# Antibody Fv substitutions against a DUF6968 domain-containing protein from Acetobacteraceae

Target sequence: MDERADDVFATRTLEVDGVPCFHLRVFKPMPEDDGAYWRCRYVIEGPLTRHSGSQCGIDGMQALLHAIYILGVEAELSEENLTGRLSWDGQSKHFGFPPGDADPGRAEVIRLAQQSQSK

Starting Fv, numbered sequentially along each chain: VH: QVQLQQPGTDLVKPGASVKLSCKASGYNLDRFDMHWVKQRPGQGLEWIGNIHLYLGIVNQNEKFKNKATLTVDKSSSTAYMHLSSLTSEDSAVYYCAIGKTLLRYWGQGTTLTVSS VL: DIVMTQSQKFMSTSVGDRVSVTCKASQNVDDWVAWYQQKPGQSPKALIYSASTRQSGVPDRFTGSGSGTDFTLTISDVQSEDLTEYFCEQNLWDISTFGGGTKLEIK

Predicted starting complex, target first:
């Protein structure tokens, strides 16, 4: 548990009313059940949003992609964003995550994430 | 802000299955997870799992992975929990609760009685 | 799996007193802990999240503290309506576990 900071794999920070205080972190994907699947943990911490979770995949790459997708969705759905306060590098049109449901790759990531959680 | 409606009671026979419902109403529900919590008479709270109301992704207590199946119908904002192979140990109040890090809004609970 | 232990199932107190309900996690959960109140025949009600942040509408007499493995819900100036049951919950990594509950009773 105390090694969670050492396992951080990537971060993004968004601004809330121009202040860089909305933090998204993904942790190093790790194998579970003797490598049968992989799990990627993530944390979101902002003034109005606080969540820790994980996503699974067939391998570390897929688990990571699922976690990154979820972070993008969670940022878009956040109270900070729904009240118009969230920005990335001074703009609010996107937060640098994979695009929405119209993107065939995003739809496949959602489908695979749902499959992996059932296993 | 958010209100959750659950049927008050359900009576079923051992070995049967049941599908419990929880209808959510309110604003901005897509950001939340729906959680299910079991409470046997005179006992504490036991978390069953959650389902993301927008994505449909499930996290579940391993104890319940062969007992409970969580689904959501986004068009009606209704979450469902299917309980299979019912025994007397499944007799309990089942709450739905909506939130993210905090189970902020709770339904009134469905009292399930499994009796021959 | 993370186990949350409330070692005292029952605690006696009096109106006006200060009482502390404790909860111990089997692993470090940082501050990913919430507290709930449940009155007989009612649904649980959220009190505290992130170990120490009071939910809106919760009276100031309810205070959460702790980090890591040891957590405390303190009720100052206990009121008659506070003589009910309290549960801690950890919610780290989107997998939740409740403590066994602590019932506050009149002395």
């Amino acid at each position: 548990m105390d090694e969670r900071a050492d396992d951080v794999f990537a971060t993004r920070t968004l601004e809330v009313d121009g202040v860089p205080c909305f933090h998204l972190r993904v942790f190093k994907p790790m194998p579970e059940d003797d490598g049968a699947y992989w799990r990627c943990r993530y944390v979101i911490e902002g003034p109005l949003t606080r969540h820790s979770g994980s996503q699974c995949g067939i391998d570390g790459m897929q688990a990571l992609l699922h976690a990154i997708y979820i972070l993008g969705v969670e940022a878009e759905l956040s109270e900070e964003n729904l009240t118009g306060r969230l920005s990335w590098d001074g703009q609010s049109k996107h937060f640098g995550f994979p695009p929405g449901d119209a993107d065939p790759g995003r739809a496949e990531v959602i489908r695979l994430a749902q499959q992996s959680q059932s296993k | 802000q958010v209100q959750l409606q659950q049927p008050g009671t359900d009576l079923v026979k051992p070995g049967a299955s049941v599908k419990l419902s929880c209808k959510a109403s309110g604003y901005n529900l897509d950001r939340f997870d729906m959680h299910w919590v079991k409470q046997r008479p005179g006992q504490g709270l036991e978390w069953i799992g959650n389902i993301h109301l927008y994505l449909g992704i499930v996290n579940q207590n391993e104890k319940f992975k062969n007992k409970a199946t969580l689904t959501v119908d986004k068009s009606s904002s209704t979450a469902y929990m299917h309980l299979s192979s019912l025994t007397s140990e499944d007799s309990a109040v089942y709450y739905c609760a909506i939130g993210k890090t905090l189970l902020r809004y709770w339904g009134q609970g469905t009292t399930l009685t499994v009796s021959s | 799996d993370i186990v949350m232990t409330q070692s005292q199932k029952f605690m006696s107190t009096s109106v006006g007193d200060r009482v502390s309900v404790t909860c111990k996690a089997s692993q470090n959960v940082d501050d990913w802990v919430a507290w709930y109140q449940q009155k007989p025949g009612q649904s649980p009600k959220a009190l505290i999240y992130s170990a120490s942040t009071r939910q809106s509408g919760v009276p100031d007499r309810f205070t959460g503290s702790g980090s890591g493995t040891d957590f405390t819900l303190t009720i100052s100036d206990v009121q008659s309506e506070d003589l009910t049951e309290y549960f801690c919950e950890q919610n780290l990594w989107d997998i939740s576990t409740f403590g066994g509950g602590t019932k506050l009773e009149i002395k």

All structures and effects described here are computational predictions, not measurements.

## VH N28->F + VL S50->M

Here VH N28->F + VL S50->M sharply lowers predicted binding. In the starting design, which is the initial template, VH N28 rests against target L82 and VL S50 hydrogen-bonds to target R50. The variant cannot be placed reliably on the target. Methionine lacks the hydroxyl that suits an arginine partner, but the two effects cannot be separated, and neither substitution is kept.

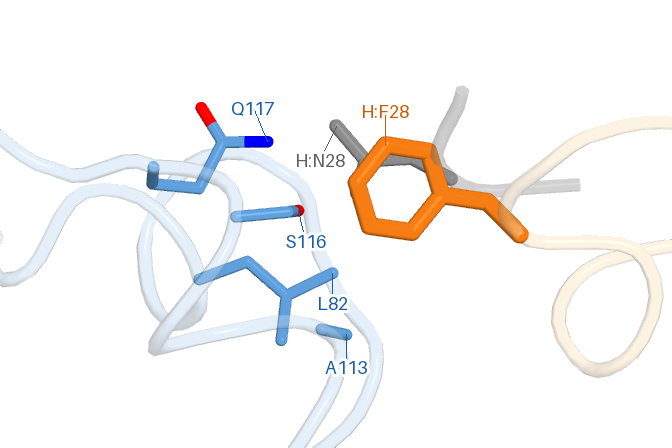
VH N28->F near target L82, A113, S116 and Q117, with the old side chain gray, the new one orange and target residues blue. The close-ups each come from a single predicted structure, whose polar contacts are dashed; the text goes by what most predictions agree on, which may be fewer bonds.

## VL N28->Y + VL W32->M

VL N28->Y + VL W32->M probably leaves the Fv binding much less tightly. In the template, VL N28 hydrogen-bonds to target D2, while VL W32 lies across target strand residues V43, R50, H51 and S52. No dependable binding arrangement emerges for this design. A flexible methionine may be a poor replacement for the broad indole ring, although the tyrosine could also contribute. The template stands.

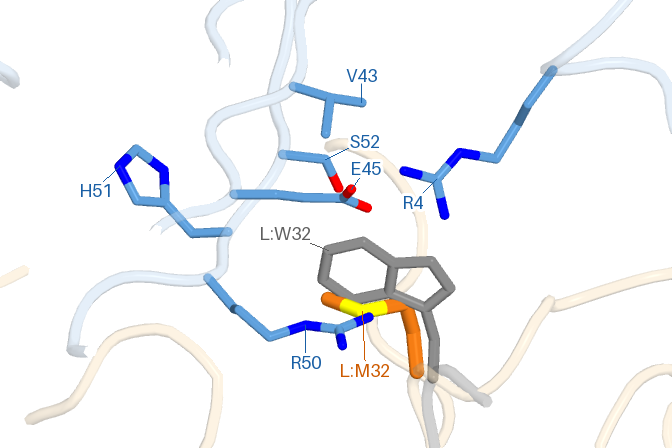
VL W32->M with target V43, R50, H51 and S52.

## VH I57->L

When VH I57->L is applied, binding should strengthen. The isoleucine in CDR-H2 touches target I70 and Q114, whereas leucine keeps Q114 and reaches I110. A hydrogen bond from VL D94 to target H51 is lost. Moving the side-chain branch one carbon outward preserves hydrophobicity and may improve the fit. This design becomes the template.

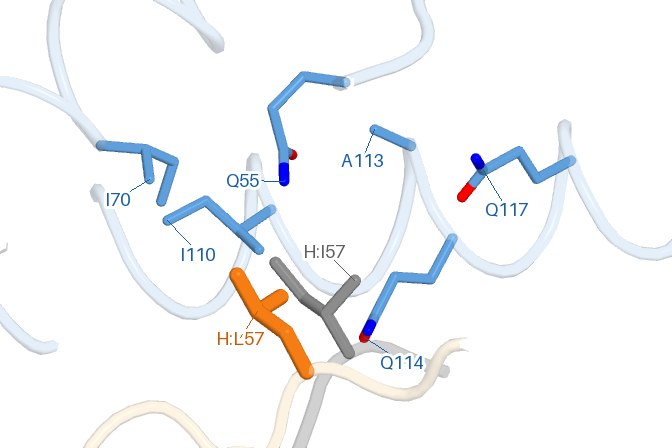
VH I57->L with target I70, I110 and Q114.

## VH K100->H

As a result of VH K100->H, predicted affinity increases. The CDR-H3 lysine lies against target H51 and forms a salt bridge with target E74. Histidine gives up the salt bridge but contacts both residues and hydrogen-bonds to H51.

Elsewhere, VH N28 and VH R31 gain hydrogen bonds to the backbone of target L77, and VH H52 trades its hydrogen bond to target E74 for contact with target I70. VH Y54 loses target L77, and VL W32 loses target V43. A compact polar ring may seat VH better than a long charged chain does. The substitution joins VH L57 in the template.

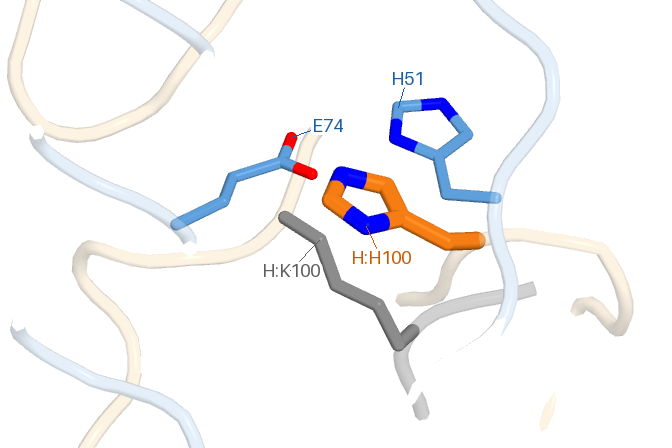
VH K100->H with target H51 and E74.

## VH T101->I

For VH T101->I, the predicted binding outlook is strongly negative. The threonine hydrogen-bonds to the backbone of target R50, while isoleucine only rests against that residue. VH R31 also loses its bond to the target L77 backbone, and VH H52 and VH Y54 lose contact with target I70 and V73, respectively. Both side chains are beta-branched, which points to the missing hydroxyl or the added bulk as the cause. Threonine stays.

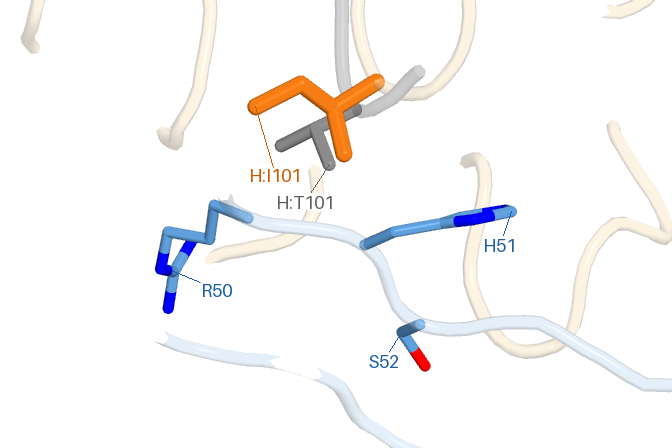
VH T101->I with target R50, H51 and S52.

## VH L55->R

Here VH L55->R reduces predicted binding. The leucine covers a hydrophobic helical patch formed by target Y69, I70 and V73. Arginine keeps the first two and hydrogen-bonds to the backbone of target G100, but leaves V73. VH E62 also loses a hydrogen bond to target Y37 and approaches the like-charged target D33. The new polar contact apparently does not repay these losses, and leucine is retained.

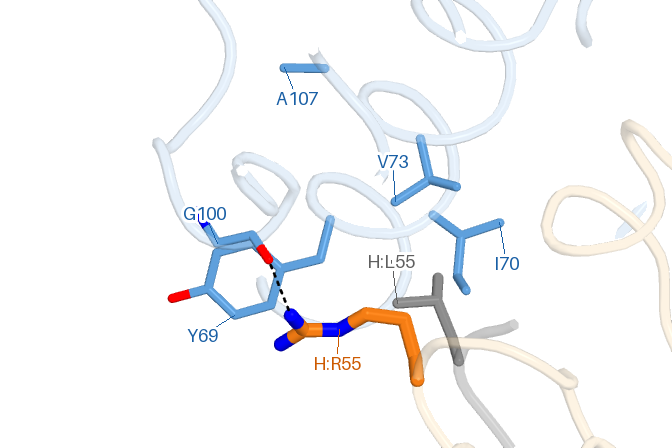
VH L55->R with target Y69, I70, V73 and G100.

## VH T101->M

VH T101->M probably leaves the Fv binding less tightly. Like isoleucine, methionine contacts target R50 without the backbone hydrogen bond, and a new contact between VH Y54 and target R106 does not compensate. The predicted penalty is smaller than with isoleucine, perhaps because an unbranched chain adapts more easily. Both results suggest that the small, hydroxyl-bearing threonine suits this site, and it remains.

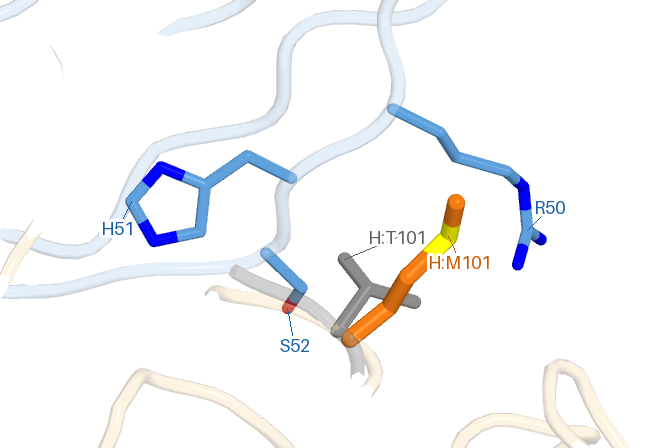
VH T101->M with target R50, H51 and S52.

## VH Y54->D

When VH Y54->D is applied, binding should weaken greatly. The tyrosine lies against target V73, whereas aspartate only grazes target R106. VL D94 gains a hydrogen bond to the target S54 backbone, but the bonds from VH N28 to the target L77 backbone and from VH E62 to target Y37 disappear. Aspartate is probably too short and polar to cover the valine, and its charge may be unwelcome near target D101. The template is unchanged.

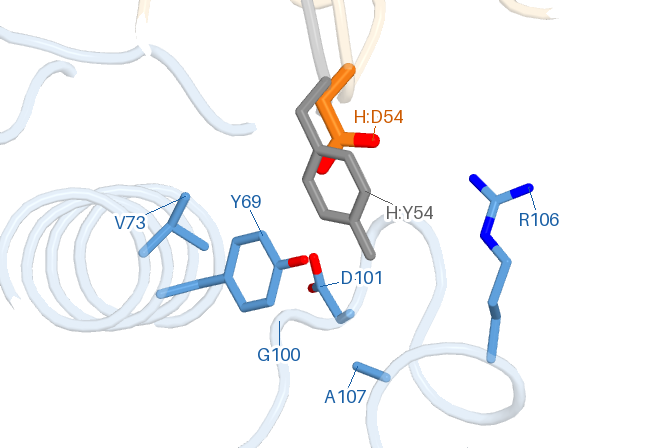
VH Y54->D with target V73, D101 and R106.

## VH L57->V + VH V58->I

As a result of VH L57->V + VH V58->I, predicted affinity falls steeply. In the current template, VH L57 sits against target Q55, H66 and I70, but valine only brushes Q55 and I70. At VH position 58, a marginal contact with target Q55 fades. The Fv shifts, losing both CDR-H1 hydrogen bonds to the target L77 backbone and the contact between VH H52 and target I70. Shortening position 57 is a plausible cause, though it is not tested alone. Neither substitution is carried forward.

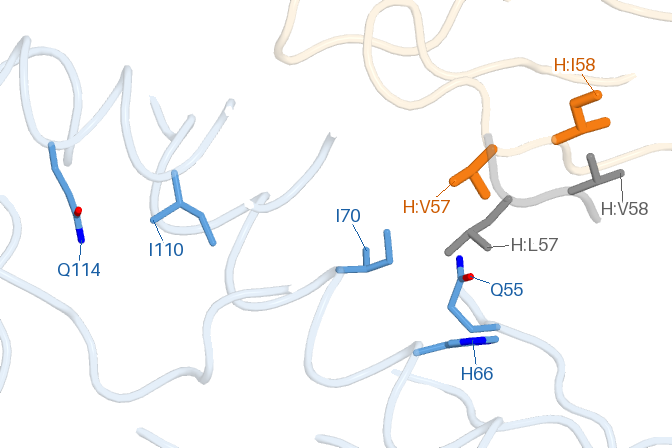
VH L57->V + VH V58->I with target Q55, H66 and I70.

## VL D31->E

For VL D31->E, the predicted effect on binding is strongly unfavorable. Both acids form a salt bridge with target R50, but the longer glutamate also comes close to target E45, and VL S50 loses its hydrogen bond to R50. One extra methylene thus appears to introduce repulsion and disturb the contacts around the arginine. Aspartate is kept.

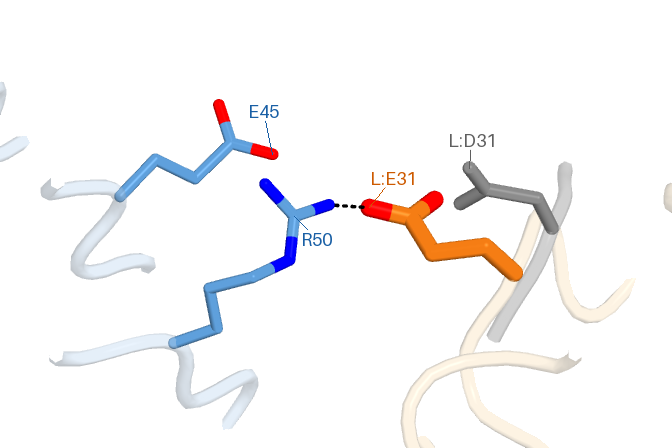
VL D31->E with target E45 and R50.

## VL D31->L

Here VL D31->L markedly lowers predicted binding. Leucine is close to aspartate in shape but cannot form its salt bridge with target R50, and the modelled complex is too uncertain to assign new contacts. Together with the glutamate result, this suggests that the position needs both negative charge and short reach. The template again keeps VL D31.

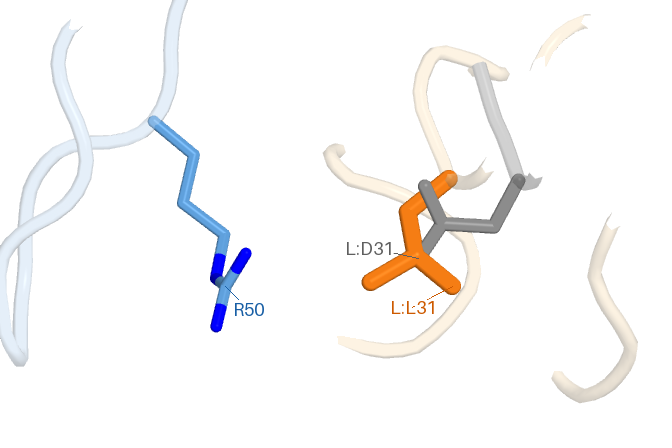
VL D31->L with target R50.

## VH D30->E + VL N91->P

VH D30->E + VL N91->P probably loosens binding. VH D30 only skims target V73 and L77, and glutamate keeps just the light contact with L77. VL position 91 grazes target S52 with either side chain. VH R31 loses its hydrogen bond to the target L77 backbone. Proline could constrain CDR-L3, but these small contact changes do not identify a cause. The pair is not adopted.

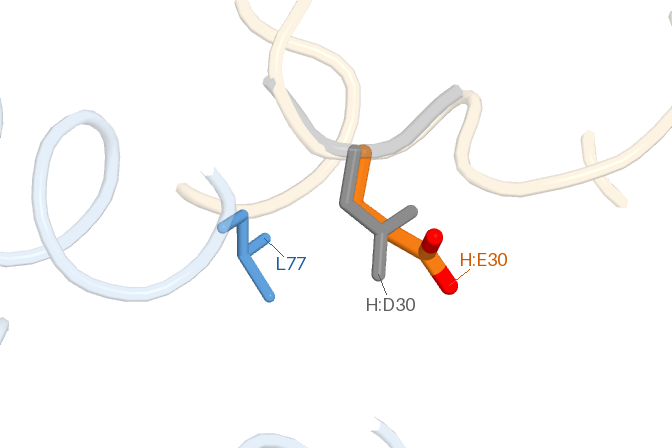
VH D30->E with target L77.

## VL N28->H + VL D30->V

When VL N28->H + VL D30->V is applied, binding should weaken severely. In the template, VL N28 lightly touches target M1, and VL D30 has no consistent partner. The variant has no reliable placement, which such sparse contacts do not explain. VL D30 does pair with target R4 in the starting design, so its charge may still matter. Both original residues stay.

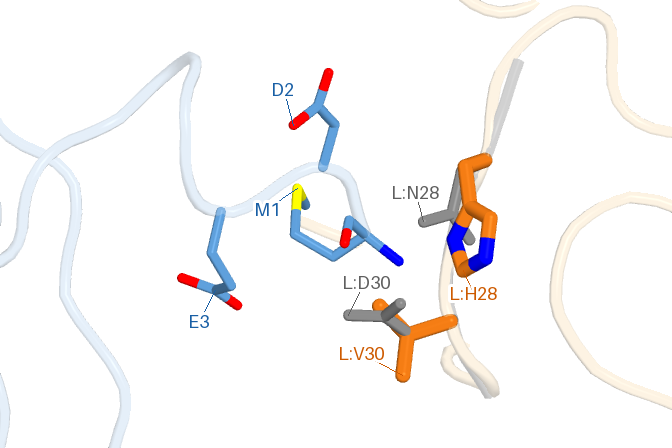
VL N28->H + VL D30->V laid onto the template's pose, with target M1, D2 and E3.

## VH R31->K + VH Y54->K

As a result of VH R31->K + VH Y54->K, predicted affinity rises. VH K31 preserves the arginine's contact with target L77 and salt bridge with target E79, though not its hydrogen bond to the L77 backbone. VH K54 lies against target V73, as tyrosine does. Unlike aspartate, lysine has a long aliphatic stem to cover the valine, and its charge may suit nearby target D101, although no salt bridge is seen there. The gain cannot be assigned to either substitution alone, and both enter the template.

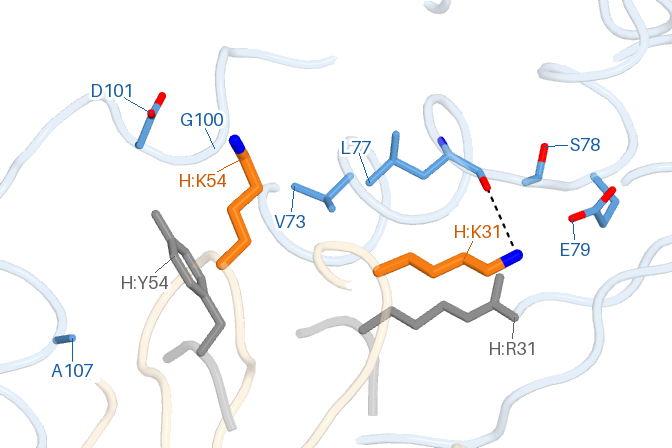
VH R31->K + VH Y54->K with target V73, L77, E79 and D101.

## VH D30->L + VH R104->E

For VH D30->L + VH R104->E, the predicted binding outlook is roughly neutral. Leucine at VH position 30 skims target V73 and L77 just as aspartate does, and VH position 104 has no persistent contact with either charge. VH H52 gains contact with target V73. Both substituted sites seem peripheral, although opposing effects could cancel. The template is retained.

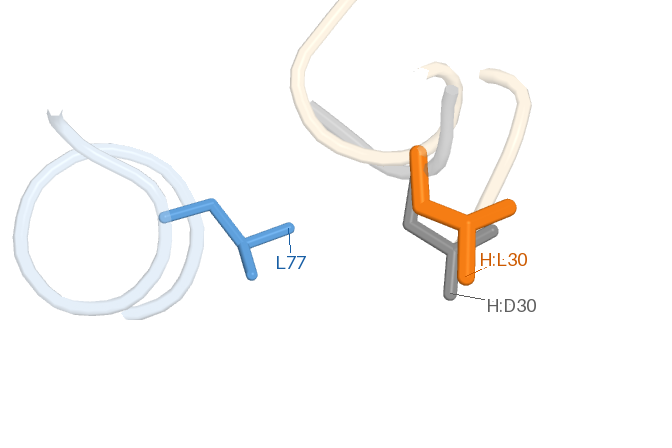
VH D30->L with target L77.

## VL I95->L

Here VL I95->L keeps predicted binding about steady. The CDR-L3 isoleucine brushes target R39 and S54. Leucine settles more fully against R39, while neighboring VL D94 loses a hydrogen bond to target Y42. The two changes may offset each other, and the substitution is not carried forward.

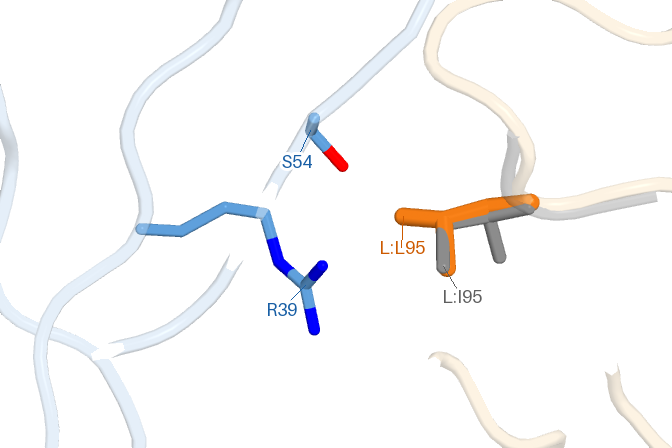
VL I95->L with target R39 and S54.

## VL W93->R

VL W93->R probably leaves the Fv binding far less tightly. The tryptophan contacts target R4, F27, R41, V43, S52 and G53, and its backbone hydrogen-bonds with target S52 and S54. With arginine, no credible arrangement of the complex is found. The substitution removes a large aromatic surface and would put positive charge near target R4 and R41, both likely liabilities. Tryptophan stays.

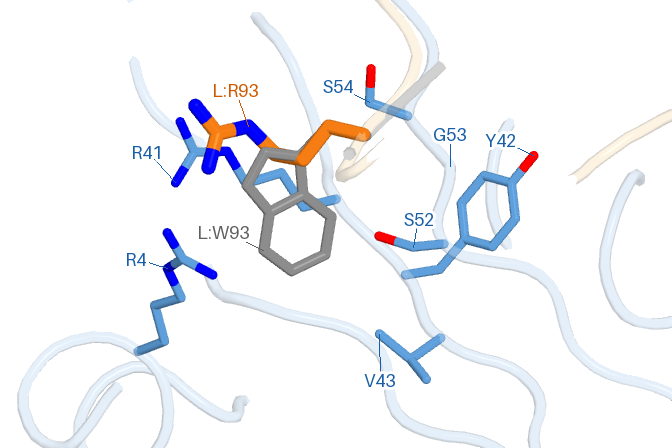
VL W93->R laid onto the template's pose, with target R4, R41, V43, S52, G53 and S54.

## Resulting design and interface preferences

The best design carries VH R31->K + VH Y54->K + VH I57->L + VH K100->H, with VL unchanged. It is predicted to bind far better than the starting Fv, through a confidently modelled interface.

Final sequence: VH: QVQLQQPGTDLVKPGASVKLSCKASGYNLDKFDMHWVKQRPGQGLEWIGNIHLKLGLVNQNEKFKNKATLTVDKSSSTAYMHLSSLTSEDSAVYYCAIGHTLLRYWGQGTTLTVSS VL: DIVMTQSQKFMSTSVGDRVSVTCKASQNVDDWVAWYQQKPGQSPKALIYSASTRQSGVPDRFTGSGSGTDFTLTISDVQSEDLTEYFCEQNLWDISTFGGGTKLEIK

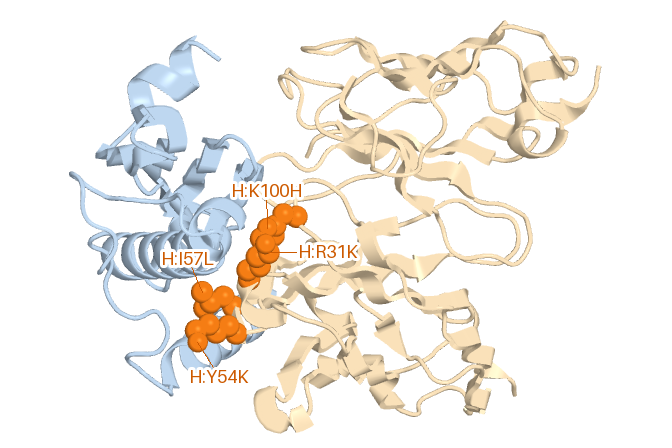
The final complex, with the target pale blue, the Fv pale orange and side chains that differ from the start as orange spheres.

On the target's strands, the predictions favor a large aromatic at VL W93 and, less certainly, at VL W32, with VL W93 and VL D94 also pairing with the target backbone around S52. Target R50 is best met by a short acid at VL D31 and small hydroxyl-bearing residues at VH T101 and VL S50, although the serine is not tested alone.

On the target's helical face, they favor leucines at VH positions 55 and 57, covering H66, Y69, I70 and V73, and histidine at VH position 100, between target H51 and E74. Lysines at VH positions 31 and 54 are favored as a pair, the first bridging to target E79 and the second lying along target V73.

The predictions disfavor larger hydrophobic residues at VH position 101, arginine at VH position 55 or VL position 93, aspartate at VH position 54, and a longer acid or leucine at VL position 31. VH positions 30 and 104 and VL position 95 appear more tolerant, but no substitution tried there brings a predicted gain.